User: The target is a bacterial anti-sigma factor antagonist.

Target sequence: MTVSLRGTREVRDKYQIFRLTGLLDAFSEPTFCKVIEGYVEQGPKDVIISLAQIDFIDSSGLGALVKLVKKAKTEGGSLQIVTNARVTQTVKLVRLEKFFSLRSTLEAAIEYLEKA

Starting minibinder: NNNSDDLNLDSKENGLTDEQRYEKMEERQKRYVKQYKEQRGDFIKTLKEEGIDAKNFSNAEILIEMLFLALAAGSDDDEFIGFLLSVIKYYLKQ

Structure prediction before any mutation:
């Protein structure tokens, strides 16, 4: 049985929101990166990626998030990550918690961007 | 909200079974761990050049310091970042 990465995109005036479910791993991350990078190039440069409902993330998935932080910065924007307990634990295991902008809720990520 | 659209995140590997995906991931990790063991001395040397004496560090400590160096330098080598993260996770599971 194969479980895929799923998600939605919502566009606001100055930022865009991606909500993900499923598995962010070595098999899903290449397409995930390509799709998100395309939207960052063509749309708002400040990005929220919500992993609040993600089922699983591994080291390949974390690498994808690193790529997207760099892509958003190159485009003149930023990346906010809405996390959950499992994602936070994985990020802390590899000591990336200060590299990422982690938010506990989507509302907090939105508030951060709207005040900037 | 009205501005929300489904993403097309389908990949060419959607036809793989769970066993095939697990096997590919396990093979990749084994290659990365072997590669790290071959490069461990070079990593310690690189860290020493950066002012970090890592001779007595654990494998995870060496890899985490290399990761911080790569990120601080703004490295574009995403494959190297992925390699480091994979091997860090391997050693911290033990």
């Amino acid at each position: 049985m194969t479980v895929s990465l799923r998600g939605t995109r919502e566009v606001r005036d100055k930022y865009q929101i991606f909500r993900l479910t499923g598995l962010l791993d070595a098999f899903s991350e290449p397409t995930f990166c390509k799709v998100i990078e395309g939207y960052v190039e063509q749309g708002p440069k400040d990005v929220i990626i919500s992993l609040a409902q993600i089922d699983f993330i591994d080291s390949s998935g974390l690498g994808a998030l690193v790529k997207l932080v760099k892509k958003a910065k190159t485009e003149g924007g930023s990346l906010q990550i809405v996390t959950n307990a499992r994602v936070t634990q994985t990020v802390k295991l590899v000591r990336l918690e200060k590299f990422f902008s982690l938010r506990s809720t989507l509302e907090a990520a939105i508030e951060y961007l709207e005040k900037a | 909200n009205n501005n929300s659209d489904d993403l097309n995140l389908d990949s060419k590997e959607n036809g793989l079974t769970d066993e095939q995906r697990y096997e590919k991931m396990e093979e990749r990790q084994k290659r990365y761990v072997k590669q790290y063991k071959e490069q461990r001395g070079d990593f310690i040397k690189t860290l020493k050049e950066e002012g970090i004496d890592a001779k007595n560090f654990s494998n995870a400590e060496i890899l985490i310091e290399m990761l911080f160096l790569a990120l601080a330098a703004g490295s574009d080598d995403d494959e190297f970042i992925g390699f480091l993260l994979s091997v860090i996770k391997y050693y911290l599971k033990q």

Model: Every structure and outcome here comes from computational prediction, with no binding measured.

User: I only have budget for mutants that improve binding. Does S86I qualify?

Model: It qualifies; predicted binding goes up, and S86I enters the working design. In the binder's third helix, Ser86 only grazes target Ser59, and Ile86 grazes Ser59 and Ser60. Elsewhere, binder Ser11 and Arg28 gain hydrogen bonds to the target's Phe27 backbone and Ser60 respectively, and binder Ile81 settles against target Val66. The larger, more helix-friendly residue may help indirectly by adjusting how the binder sits.

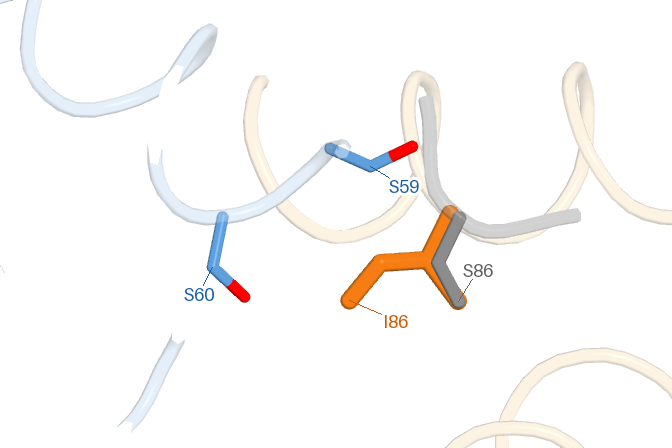
S86I beside target Ser59 and Ser60, with the old side chain gray, the new one orange and target residues blue. Only one of the repeated predictions is pictured each time, with dashes for its possible hydrogen bonds; the description keeps to bonds found in a majority of the models.

User: In the model, does L9M with L71A tighten or loosen the complex?

Model: It loosens the modelled complex greatly, so both edits are dropped. The binder's loop residue Leu9 rests against target Leu5, Arg6 and Val35, while Leu71 in its second helix meets target Phe99. The mutant cannot be placed reliably, so its contacts are unknown. Alanine removes hydrophobic bulk and methionine adds flexibility; either could be responsible.

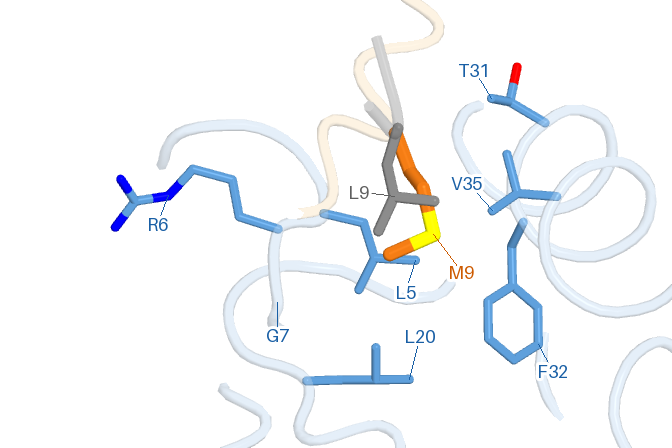
L9M among target residues including Leu5, Arg6 and Val35.

User: Is the mutant with L7W and R21T a stronger binder than the working design?

Model: No, it is predicted to be far weaker and is set aside. Binder Leu7, in a loop, pairs its backbone with target Gly7 and lies against Thr8, Arg9, Phe18 and Tyr39. Binder Arg21, in the first helix, touches target Phe27. No dependable arrangement emerges for the mutant. Tryptophan may be too bulky, but this pair alone cannot separate the edits.

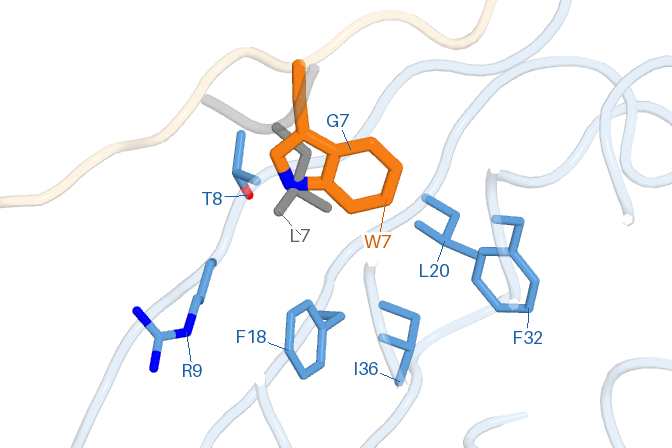
L7W with nearby target residues including Gly7, Arg9 and Phe18.

User: Does D78W bring about stronger binding than the working design's?

Model: No, predicted binding weakens sharply, so Asp78 stays. From the binder's third helix, it touches target Lys67 and forms a salt bridge with Lys70. Tryptophan reaches both lysines but cannot complement their positive charge, which probably explains the drop. Binder Ile81 also loses contact with target Val66.

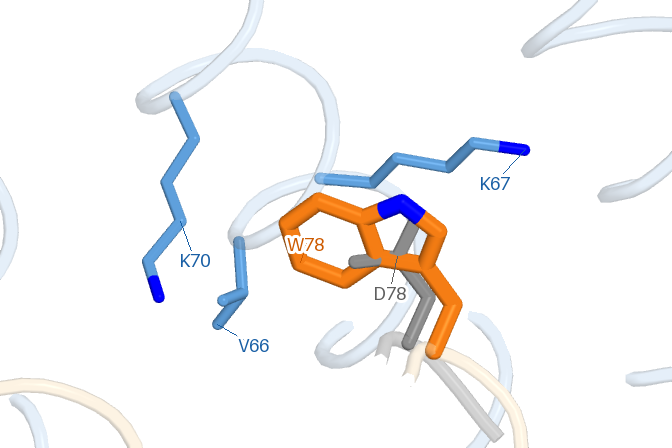
D78W beside target Val66, Lys67 and Lys70.

User: If L67Y and D76Y were adopted together, would they be worth keeping?

Model: No, computed binding declines steeply. Binder Leu67, in the second helix, sits against target Leu96, while binder Asp76, in a loop, just brushes target Lys70. The mutant's placement is too uncertain to read contacts from. Leu67 has the closer contact, so a larger, more polar tyrosine there is my first suspect, though neither edit is isolated.

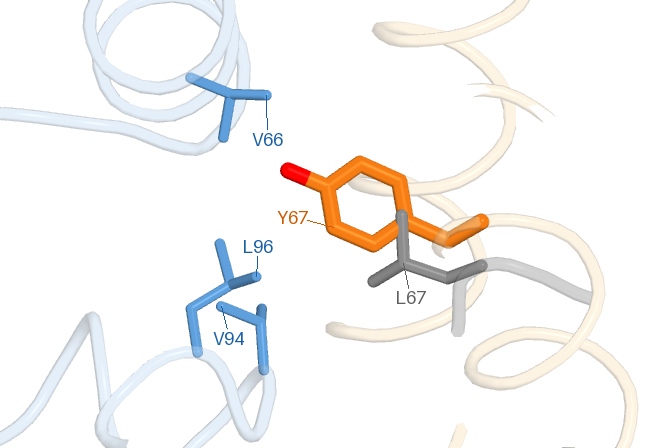
L67Y near target Val66, Val94 and Leu96.

User: Does F68Q earn a place in a budget reserved for better binders?

Model: It does; predicted binding rises, and F68Q joins the working design. In the binder's second helix, Phe68 leans on target Arg95, whereas Gln68 hydrogen-bonds to that residue's backbone. An amide that satisfies a polar backbone group seems to suit this spot better than an aromatic ring.

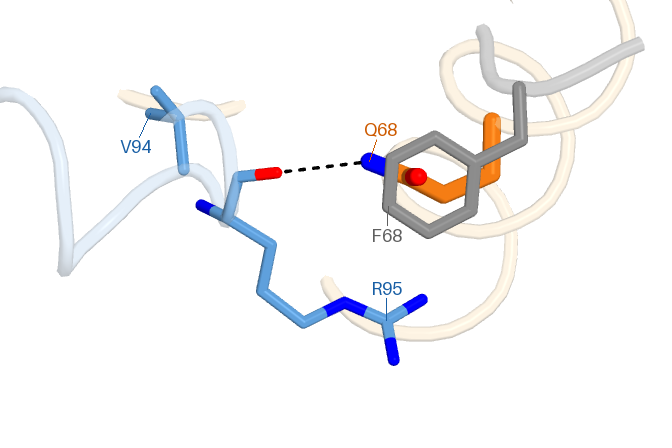
F68Q next to target Val94 and Arg95.

User: Do D18R and K89L together tighten or loosen the modelled complex?

Model: They tighten it in the prediction, and both are carried forward. Asp18, in the binder's first helix, touches target Met1 and hydrogen-bonds to its backbone; Arg18 instead forms a salt bridge with target Asp25 and lies against Phe27. In the third helix, Lys89 skims target Asp58 and Ser59, while Leu89 nestles against Ser59 and Val94.

The first helix also rearranges its contacts: binder Tyr22 gains a hydrogen bond to target Asp25, and binder Lys24 and Met25 leave target Phe27. New polar pairing and better hydrophobic packing are both plausible causes, so neither edit gets sole credit.

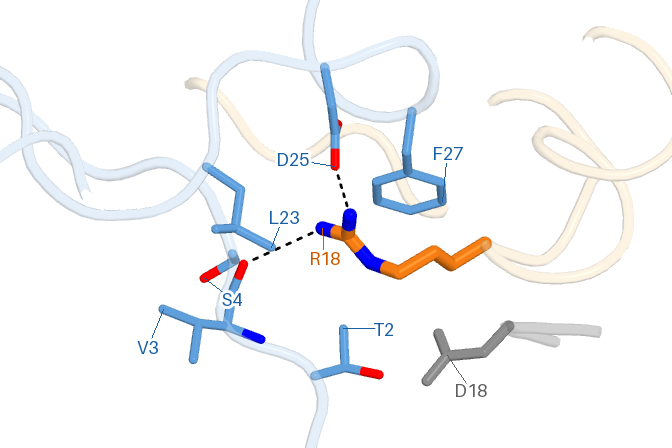
D18R near target Asp25 and Phe27, with the old binder laid onto the new pose.

User: Is the S11N mutant a stronger binder than the working design?

Model: No, it is predicted to be equivalent, so Ser11 stays. This binder loop residue touches target Phe27 and hydrogen-bonds to its backbone. Asparagine keeps that bond and trades the packing for a hydrogen bond to target Thr31, apparently an even exchange.

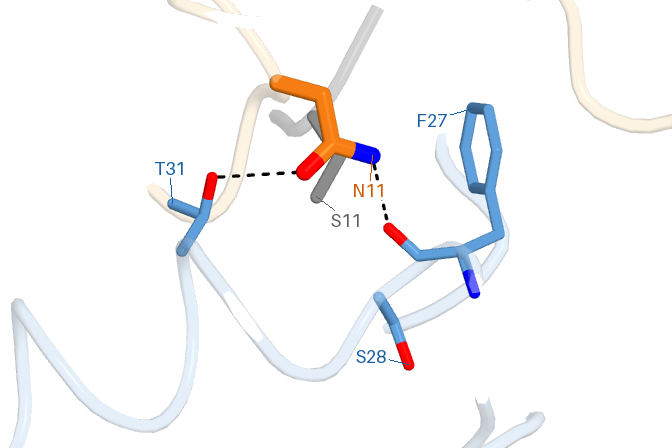
S11N beside target Phe27, Ser28 and Thr31.

User: Does I86H bring about stronger binding?

Model: No; modelled binding about matches the working design's, and Ile86 remains. Histidine turns a glancing contact with target Ser59 into packing and a hydrogen bond. However, binder Arg21 loses target Ala26, and binder Tyr22 loses target Asp25, which may cancel the local gain.

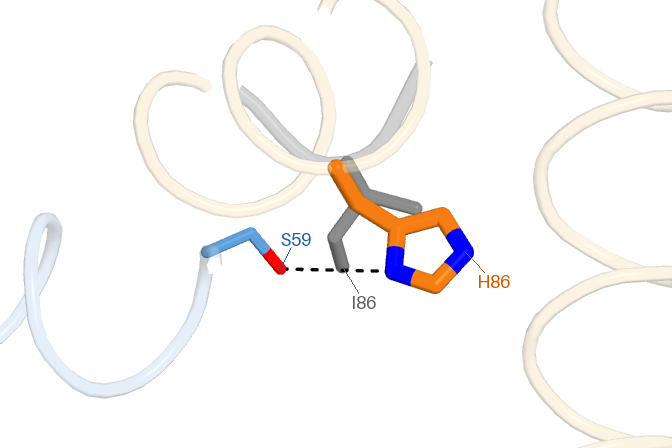
I86H next to target Ser59.

User: Would L85F be worth keeping for binding purposes?

Model: No, predicted binding declines with it. Leu85, in the binder's third helix, fits against target Leu62 and Val94. Phenylalanine keeps those and adds target Ser59, Gly63, Val66 and Leu96, but binder Ile88 and Leu89 both lose hold of target Val94. The ring may wedge its neighbours away, so touching more residues need not mean fitting better.

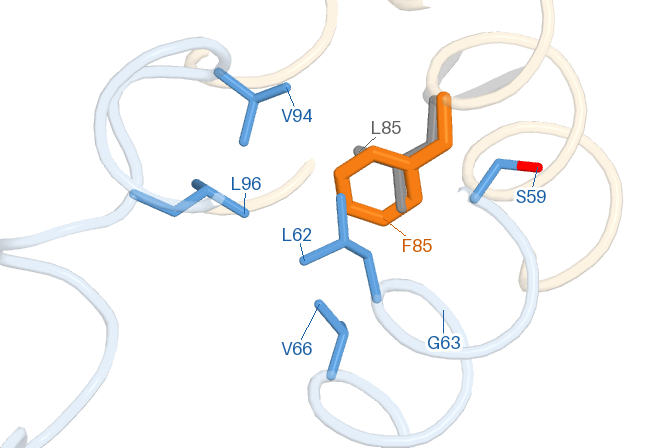
L85F among target residues including Leu62, Val66, Val94 and Leu96.

User: I can only pay for improved binding. Does I64Y qualify?

Model: It doesn't; computed binding goes down. Ile64, in the binder's second helix, contacts target Val94 and Arg95. Tyrosine retains both and hydrogen-bonds to the target's Leu93 backbone, but binder Glu65 loses its salt bridge to target Arg95. Accommodating the ring may cost more than the new bond returns.

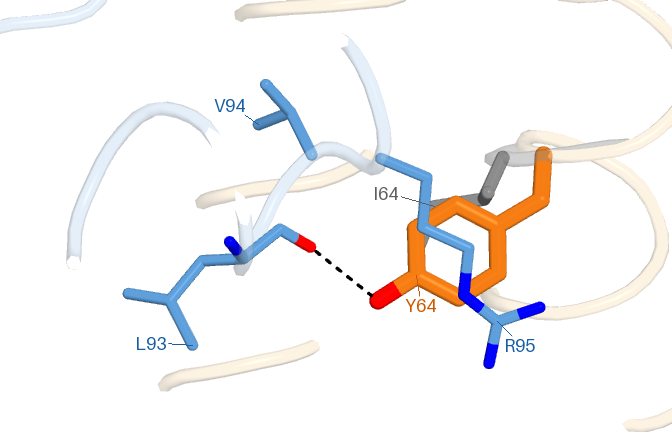
I64Y beside target Leu93, Val94 and Arg95.

User: Does L7K tighten or loosen the complex in the model?

Model: Neither; the modelled complex is about as tight, and Leu7 stays. Lysine gives up leucine's packing but preserves the backbone hydrogen bond to target Gly7. Binder Ser4 gains hydrogen bonds to target Arg9, and binder Asp6 a salt bridge with target Arg6, which may compensate.

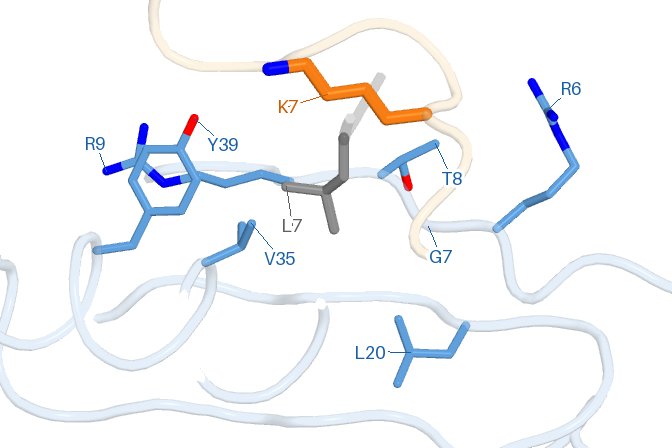
L7K with target residues including Arg6, Gly7, Arg9 and Tyr39.

User: Is the mutant carrying E65A and L85M stronger than the working design?

Model: No, it is expected to bind far more weakly, and neither edit is kept. In the binder's second helix, Ala65 has no lasting contact to replace glutamate's salt bridge with target Arg95. Binder Met85 keeps target Leu62 but loses Val94, and binder Ile81 slips off target Val66. Lost charge pairing, looser packing or both could be to blame.

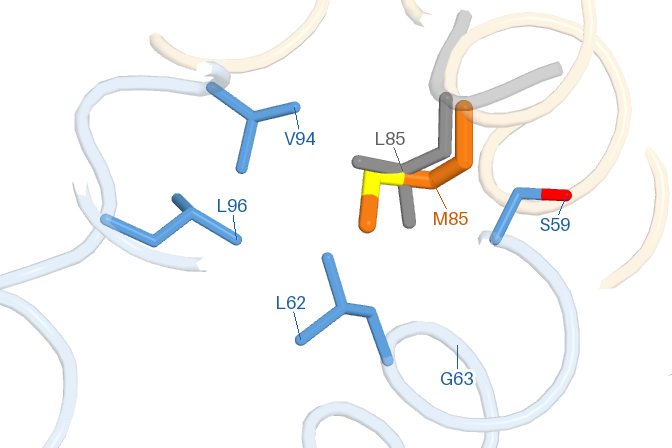
L85M near target residues including Leu62, Val94 and Leu96.

User: Does D6E lead to stronger binding?

Model: No; predicted binding is about level, so Asp6 stays. On the binder's strand, aspartate and glutamate alike only brush target Gly7 and Thr8. The extra length appears to find nothing useful.

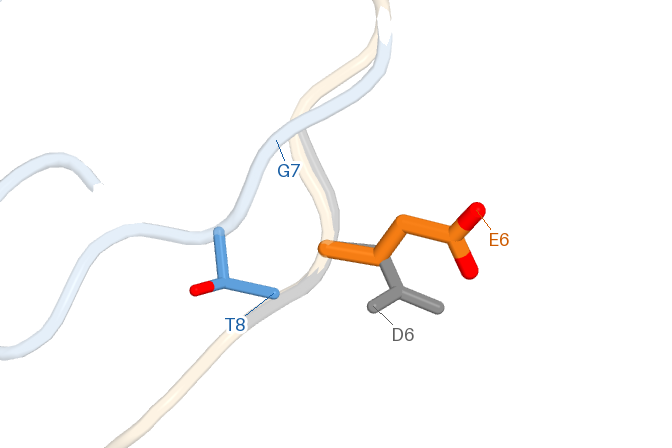
D6E alongside target Gly7 and Thr8.

User: If D6N were adopted, would it be worth keeping?

Model: Not especially; computed binding barely changes. Asparagine makes the same faint contacts with target Gly7 and Thr8, suggesting that the binder has little need for a negative charge here.

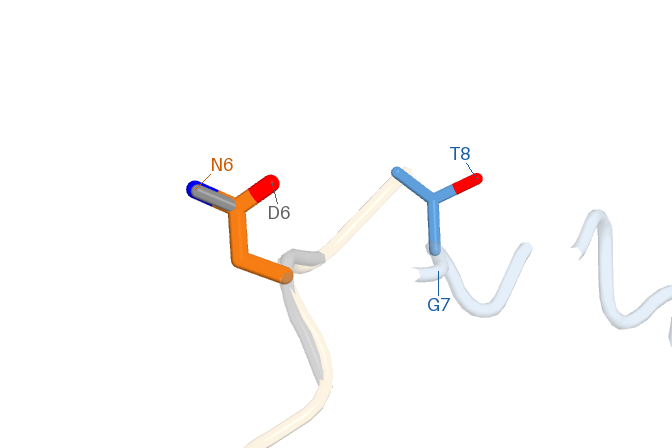
D6N alongside target Gly7 and Thr8.

User: With my budget limited to binding gains, does N59D qualify?

Model: It doesn't; predicted binding is flat. At position 59 in the binder's second helix, neither asparagine nor aspartate consistently reaches the target, which probably explains why the added charge matters so little.

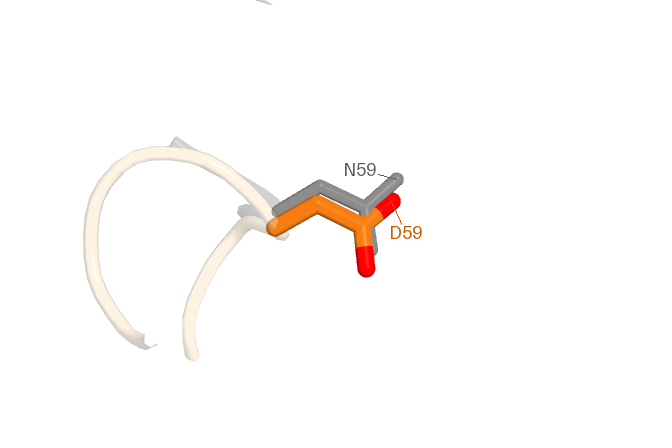
N59D, with no target residue close enough to be drawn.

User: In the model, does L7R tighten or loosen the complex?

Model: Neither; modelled binding is much the same, and Leu7 is retained. Arginine keeps the backbone bond to target Gly7 but exchanges leucine's packing partners for target Val35. Binder Ser4 takes over from Asp5 in pairing with the target's Arg9 backbone. As with lysine, backbone pairing seems to let this segment tolerate a flexible, charged side chain.

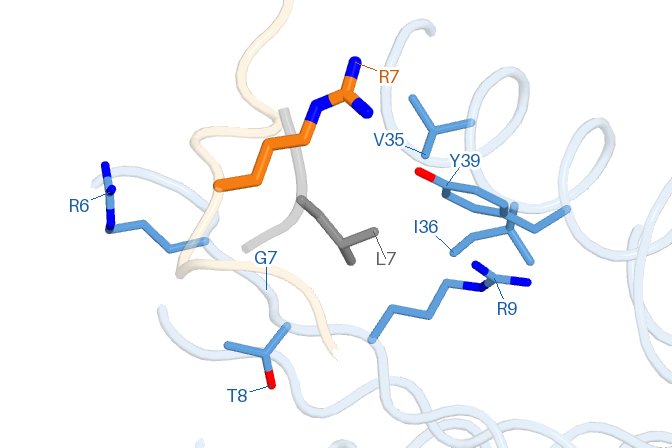
L7R among target residues including Gly7, Arg9 and Val35.

User: Is R21T on its own a stronger binder than the working design?

Model: Yes, it is predicted to be stronger, and it becomes the working design. Like arginine, binder Thr21 contacts target Ala26 and Phe27. Binder Tyr22 now reaches Phe27 too, although binder Arg18 loses its salt bridge with target Asp25. The compact side chain may let the first helix settle around Phe27. This also points to L7W as the problem in the earlier pair, though the working design has changed since.

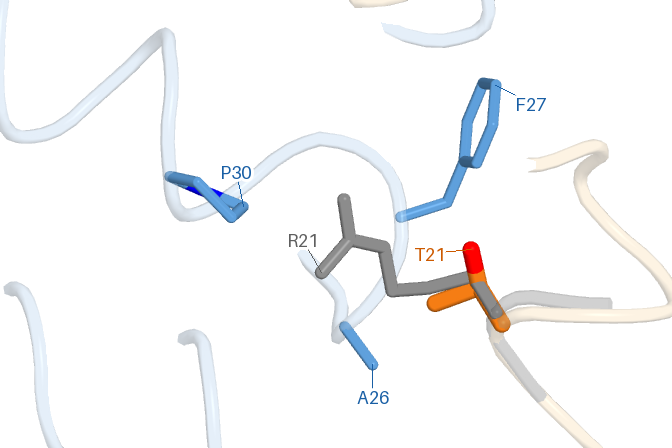
R21T beside target Ala26, Phe27 and Pro30.

User: Does N14R bring about stronger binding than that?

Model: No; expected binding matches the working design's, so Asn14 stays. Neither side chain makes a persistent target contact from this binder loop, so arginine's reach and charge apparently go unused.

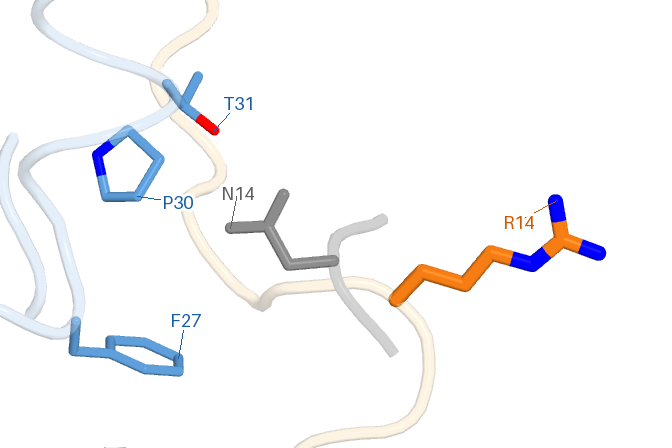
N14R with target Phe27, Pro30 and Thr31.

User: Which design ranks best overall?

Model: The one carrying S86I, F68Q, D18R, K89L and R21T, which is predicted to bind far better than the start and has a confidently modelled interface.

Its sequence: NNNSDDLNLDSKENGLTREQTYEKMEERQKRYVKQYKEQRGDFIKTLKEEGIDAKNFSNAEILIEMLQLALAAGSDDDEFIGFLLIVILYYLKQ

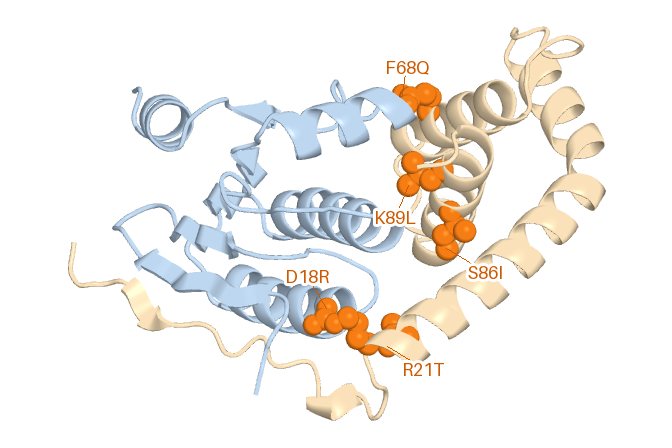
The whole final complex, with the target pale blue, the binder pale orange and side chains that differ from the start as orange spheres.

User: What does this target want from a binder?

Model: The predictions favor aliphatic side chains at binder positions 64, 67, 71, 81, 85, 88, 89 and 92, covering the target surface around Leu62, Val66, Leu93, Val94, Leu96 and Phe99. Beside that patch, they favor polar partners: binder Asp78 for target Lys70, and binder Gln68 for the target's Arg95 backbone. At binder position 86, isoleucine outranks serine, and histidine does about as well as isoleucine.

Around target Phe27, the favored arrangement uses binder Ser11, Arg18, Tyr22 and a compact Thr21. Binder Asp5 and Leu7 supply backbone pairing with target Arg9 and Gly7. Binder position 7 also accepts lysine or arginine, while the edits at 6, 14 and 59 make little difference.

The predictions argue against larger aromatic residues at binder positions 64, 78 and 85, even where they add contacts. With less certainty, because these edits come in pairs, they also discourage tryptophan at 7, tyrosine at 67, and the combinations L9M with L71A and E65A with L85M.